Mutational study of a minibinder against a Pseudomonas CdiI immunity protein

The target was a CdiI immunity protein domain-containing protein from Pseudomonas.

Target sequence: MNQDYPELQQFLAGYFNQDWVDDHKSADGVINYFISDSSEETKTIVQRELDRLISTEKTEKELEDFLFSEMGCYYYYLNEWNDGRTWLKHVASALSNGNPKK

Starting binder sequence: MSKRERIEEIVTESGAAMEALIDKMVEAAASESDPAANREEFDRLATFLRQPVRQMRRELREVRAE

Here is the predicted structure of the unmutated complex.
Amino acid sequence: MNQDYPELQQFLAGYFNQDWVDDHKSADGVINYFISDSSEETKTIVQRELDRLISTEKTEKELEDFLFSEMGCYYYYLNEWNDGRTWLKHVASALSNGNPKK
Amino acid sequence: MSKRERIEEIVTESGAAMEALIDKMVEAAASESDPAANREEFDRLATFLRQPVRQMRRELREVRAE
């Protein structure tokens, strides 16, 4: 399963690690830091993997378990978002340049 | 926003996050359906629980440092 989402796993496990709250004020701060820290190629791959994950038929519970156990994501998104897909779509939007002012 | 209002918001938000996690942990502990899955869920939620405390402490220190 890690082989299906290798760059997404590196993003989630590395940036939303167990202690991420010590370094960042918010989850959006983590996402913005990743965007500034990463190559365009890496962001494109992560966005593609995110879109694929969003499109799966995982239930919300399966997605919750997957993000924690397989992706190593230590962000408890239900504090701010109604479900994991909604949060992941937000992340994907931020990665797709998130710039409506072309 | 006043310093007092910012402190109240920080404490209220962190408290709500802690309560939400605690409620889920109680549900996992009380569930009779699958004991191994329930223990896994409880442990996962407990891992998250320290984050609102650390976030609150950090944010309060920042407000006091202004």

All structures and outcomes reported here were predicted by a structural model and, though plausible, have not been verified experimentally.

1. Gln55, on helix 2 of the starting binder, hydrogen-bonded to the backbone of target Lys25 and was mutated to Met. The variant was predicted to bind much more tightly and became the reference, the design on which further mutations were made. Met55 packed against target Val21, and this nonpolar contact apparently outweighed losing both the Lys25 bond and one from binder Gln51 to target Gln18.

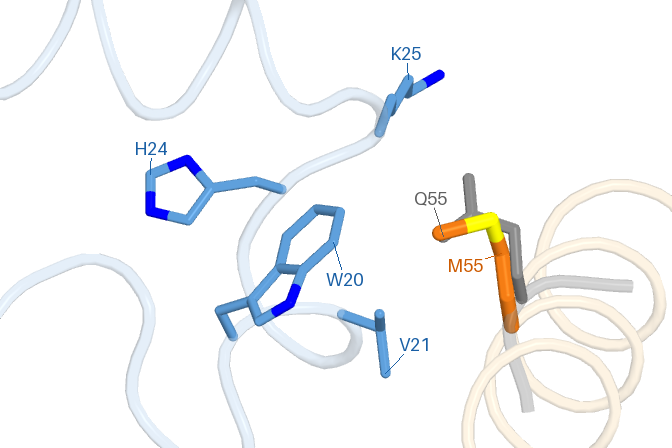
Gln55 to Met, with the old side chain gray, the new one orange, and target residues, including Val21 and Lys25, blue. Dashes in these pictures mark polar contacts in a single prediction; only those that persist from model to model count as bonds in the text.

2. Lys24 to Thr (helix 1) was paired with Phe48 to Ala (helix 2). The lysine had grazed target Tyr76, while the phenylalanine lay against target Phe68, Tyr74, Tyr75 and Tyr76. This variant scored far below the reference. It could not be placed reliably, plausibly because alanine cannot fill that aromatic patch.

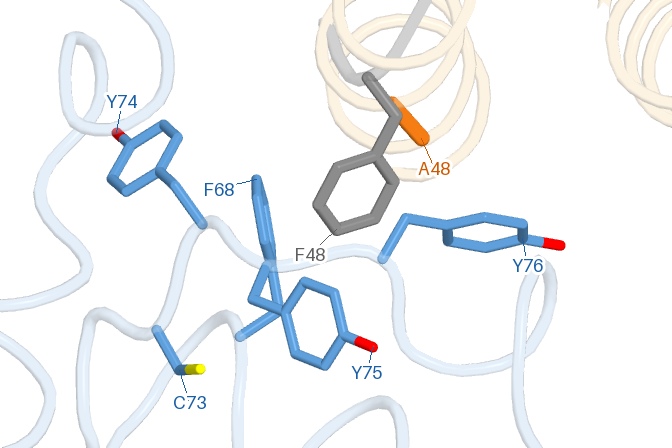
Phe48 to Ala beside target Phe68, Tyr74, Tyr75 and Tyr76.

3. Helix 2 received Glu41 to Tyr, Phe48 to Trp, Gln51 to Val and Arg58 to His. On the target, the original residues had respectively contacted Lys61, the aromatic patch, Val21 and Tyr74, and the Val21 and His24 backbones. The combination was predicted to be very harmful. No dependable pose emerged, and no single mutation could be blamed.

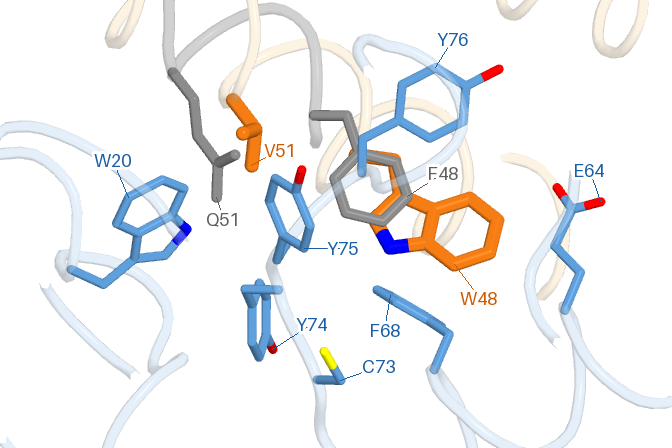
Phe48 to Trp and Gln51 to Val near target Trp20, Phe68, Tyr74 and Tyr76.

4. Phe48 to Ala, at the aromatic patch, was combined with Arg54 to Lys on helix 2. Arg54 had formed salt bridges with target Asp19 and Asp22 and also contacted Gln18 and Val21. Predicted binding was far weaker, and the binder's placement was uncertain. Lysine keeps the charge but not arginine's broad hydrogen-bonding group, although the missing ring alone might explain the result.

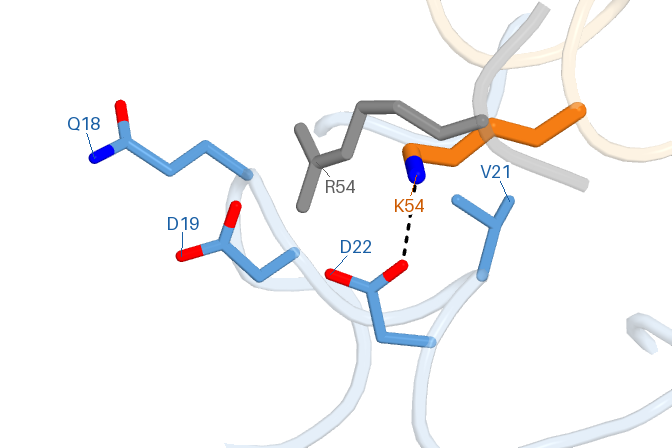
Arg54 to Lys beside target Asp19 and Asp22.

5. Lys24 to Thr and Glu62 to Arg (helix 2) altered residues that lightly touched target Tyr76 and Lys25, respectively. The pair scored far below the reference. Thr24 still brushed Tyr76, and Arg62 brushed target Asp22 and Lys25. Repulsion from Lys25 was possible, but the contacts did not account for so large a drop.

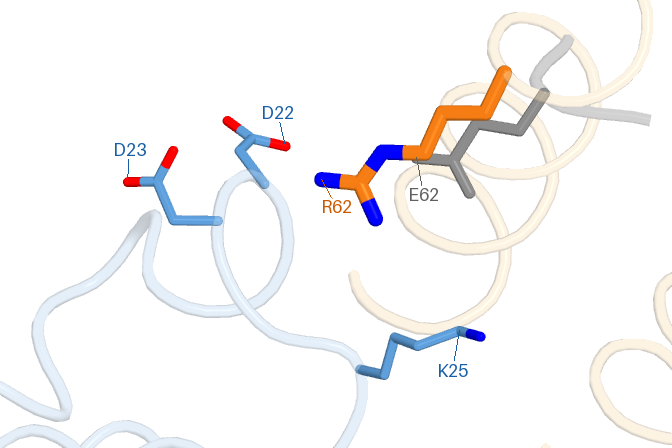
Glu62 to Arg near target Asp22, Asp23 and Lys25.

6. Leu21, which rested on target Tyr76 from helix 1, was mutated to Asp, and Arg54, the partner of target Asp19 and Asp22, to Met. These mutations were predicted to weaken binding greatly. The model found no reliable pose, perhaps because one put charge into a nonpolar contact while the other removed charge from an acidic site.

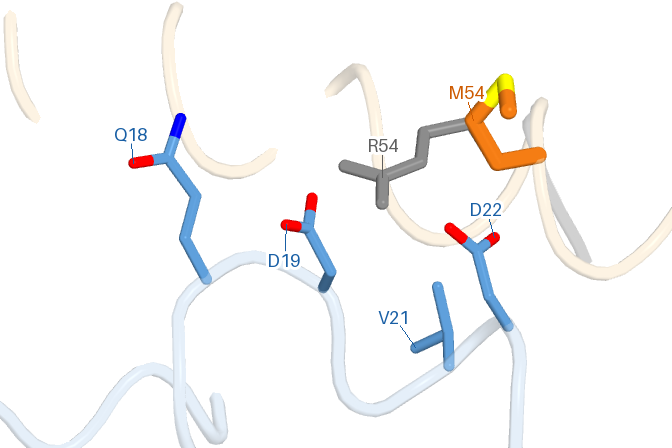
Arg54 to Met, superposed on the reference pose, near target Asp19 and Asp22.

7. On helix 2, Pro52 to Glu accompanied Arg58 to Asn. The proline had no stable target contact, and the arginine had bonded to the backbones of target Val21 and His24. The variant scored above the reference and replaced it. Glu52 hydrogen-bonded to target Asn79, and Asn58 to target Asp22 and the Val21 backbone. Either may have helped, as might removing proline from a helix.

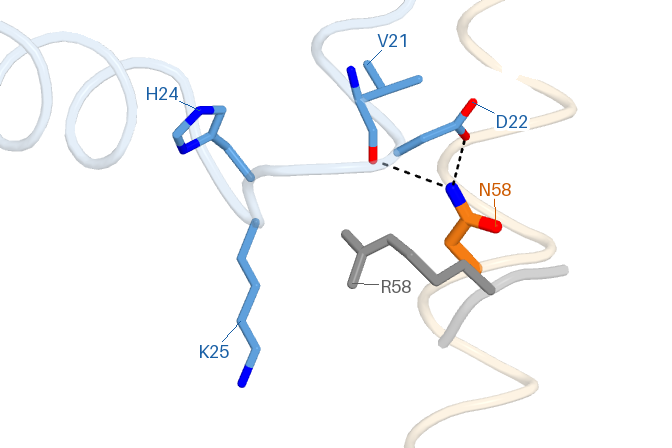
Arg58 to Asn beside target Val21, Asp22 and His24.

8. Lys24, at the fringe of target Tyr76, was mutated to Trp, and the salt-bridging Arg54 to Gln. Much weaker binding was predicted. Trp24 packed against target Glu64, Tyr76 and Leu78, but Gln54 retained only target Val21. The added packing probably could not compensate for the lost bridges to the aspartates.

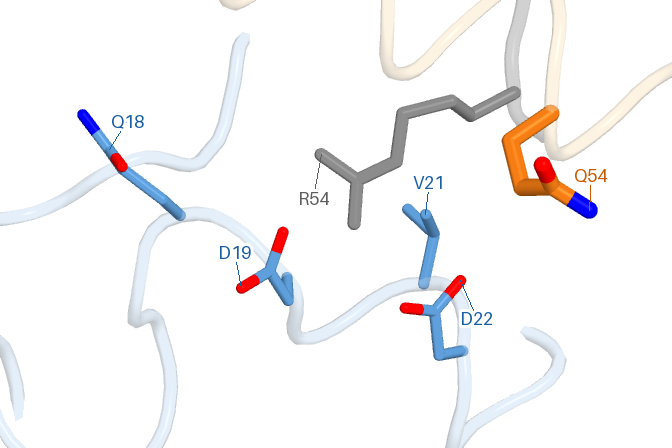
Arg54 to Gln near target Asp19, Val21 and Asp22.

9. This variant carried Lys24 to Met, Arg44 to Pro, Arg54 to Val and Glu62 to Phe. Lys24 had skimmed target Tyr76, while the others formed salt bridges with target Glu64, the aspartate pair and Lys25, respectively. It scored far below the reference and lacked a trustworthy pose. Lost charge pairing and a proline within helix 2 were both plausible causes.

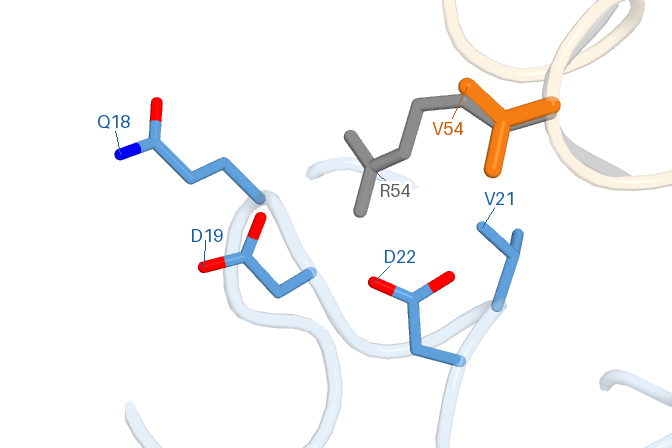
Arg54 to Val, superposed on the reference pose, near target Asp19 and Asp22.

10. Gln51 to Gly was joined by Arg54 to His, opposite the target's aspartates. Gln51 had packed against target Trp20 and Val21 and bonded to the Tyr74 backbone. The pair was predicted to be strongly harmful. Gly51 made no lasting contact and His54 kept only Val21, suggesting that lost polar interactions, and perhaps glycine's flexibility, were costly.

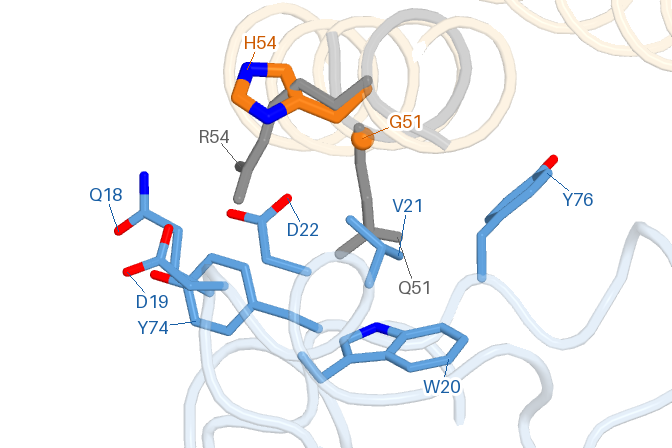
Arg54 to His and Gln51 to Gly near target Asp19, Val21, Asp22 and Tyr74.

11. Asn58, bonded to target Val21 and Asp22, was mutated to His, and Glu62, paired with target Lys25, to Trp. The changes were predicted to be harmless, and the reference was retained. His58 still bonded to Asp22, while Trp62 scarcely reached Lys25, so that salt bridge appeared dispensable here.

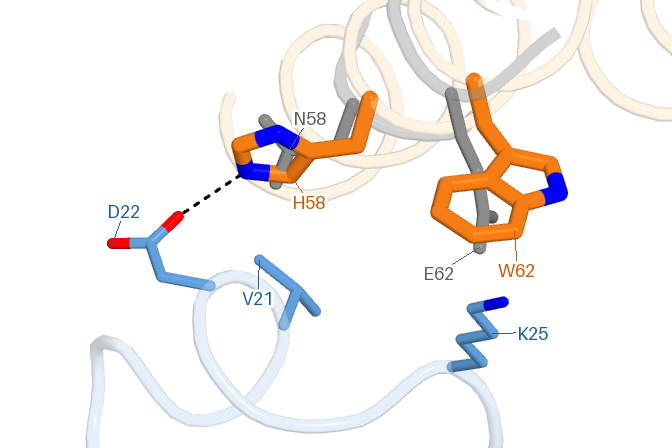
Asn58 to His and Glu62 to Trp beside target Val21, Asp22 and Lys25.

12. Glu13 to Ile, at a helix 1 position without a steady target partner, was combined with Phe48 to Ala at the aromatic patch. The score fell far below that of the reference. Ile13 gained no partner, and Ala48 reached only target Tyr76, again implicating the missing ring.

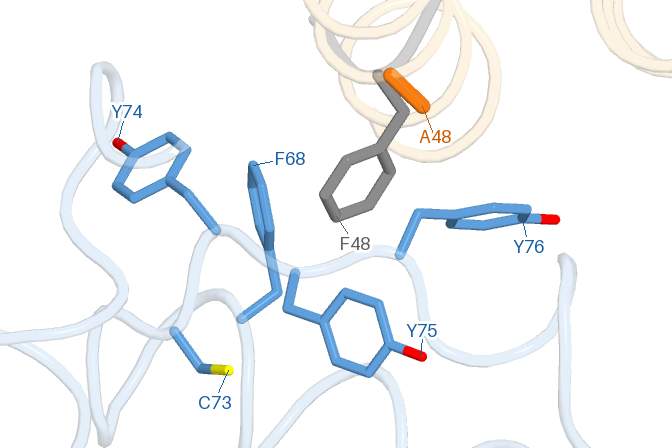
Phe48 to Ala among target Phe68, Tyr74, Tyr75 and Tyr76.

13. Leu21, lying against target Tyr76, was mutated to Tyr. This alone was predicted to weaken binding sharply. Tyr21 kept that packing and hydrogen-bonded to target Asn79, but binder Glu52 lost Asn79 and binder Thr47 shifted from target Phe68 to Gln18. The larger ring may have disturbed the fit, though the contacts gave no clear explanation.

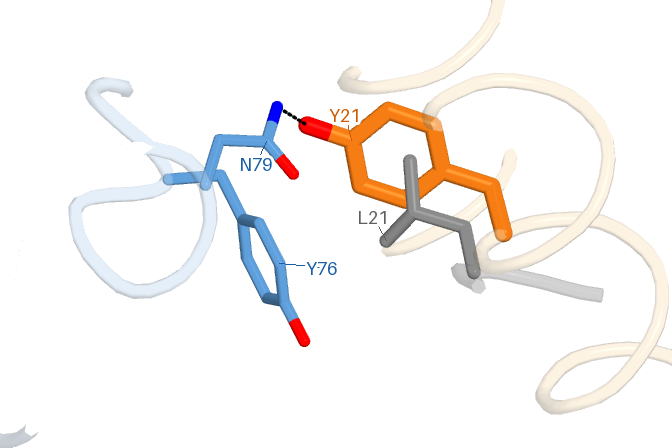
Leu21 to Tyr beside target Tyr76 and Asn79.

14. Glu59, on helix 2 and without a consistent target contact, was mutated to Gln. The variant scored about level with the reference and was not kept. Gln59 only grazed target Lys25, suggesting that this peripheral charge mattered little.

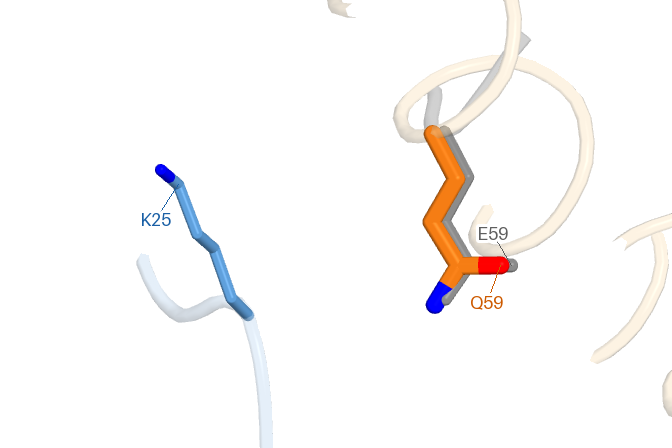
Glu59 to Gln near target Lys25.

15. Ala17 to Thr and Ala20 to Glu on helix 1 were combined with Arg44 to Lys and Thr47 to Ile on helix 2. Ala17 had brushed target Asn79, and Ala20 had no stable partner. Arg44 had contacted target Glu64 and Phe68, and Thr47 target Phe68 and Tyr74. The set was predicted to strengthen binding and became the reference. Thr17 packed against target Tyr76 and bonded to Asn79, while Glu20 bonded to Tyr76. Lys44 bridged target Glu64 and Asp65, and Ile47 lay against target Gln18 and Tyr74. Binder Glu52 and Arg54 each lost a hydrogen bond. Closer engagement of helix 1 may have contributed, but no mutation was tested alone.

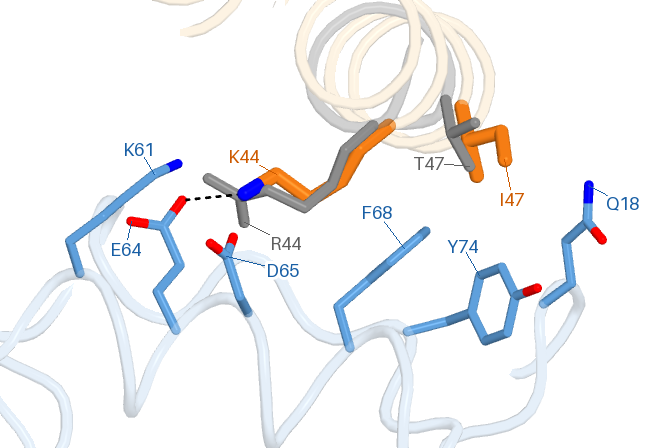
Arg44 to Lys and Thr47 to Ile near target Gln18, Glu64, Asp65, Phe68 and Tyr74.

16. Phe48, in the target's aromatic patch, was mutated to Tyr. The predicted effect was neutral, and the reference stood. Tyr48 touched the same residues, suggesting that the ring supplied the packing and the hydroxyl added little.

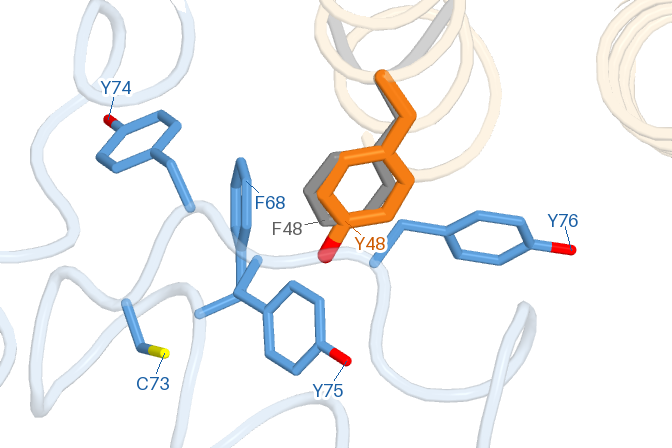
Phe48 to Tyr among target Phe68, Tyr74, Tyr75 and Tyr76.

The best design was variant 15, which scored far above the start. It carried Ala17 to Thr, Ala20 to Glu, Arg44 to Lys, Thr47 to Ile, Pro52 to Glu, Gln55 to Met and Arg58 to Asn.

Final sequence: MSKRERIEEIVTESGATMEELIDKMVEAAASESDPAANREEFDKLAIFLRQEVRMMRNELREVRAE

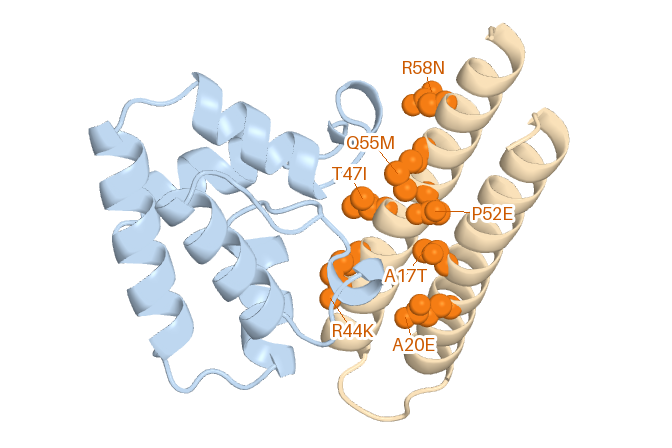
The final complex, with the target pale blue, the binder pale orange and the mutated side chains as orange spheres.

The predictions favored a binder whose helix 2 spanned the target's aromatic patch and the region from Gln18 to Asp22. This meant Phe or Tyr at binder position 48, Gln51 bonding to the target backbone, Arg54 facing target Asp19 and Asp22, and Met55 against target Val21, the only gain traced to a single mutation. On helix 1, Leu21 was preferred against target Tyr76. Hydrogen-bonding side chains at binder positions 17, 20 and 58 were favored within groups of mutations, as were Ile47, Glu52, and Lys44 opposite target Glu64 and Asp65.

The predictions disfavored Tyr at binder position 21 and every variant that carried Ala48 or replaced Gln51 or Arg54, although those variants always included other mutations. Combinations containing binder Asp21, Pro44 or Arg62 also scored poorly, whereas uncharged replacements at positions 59 and 62 could be tolerated without a predicted gain.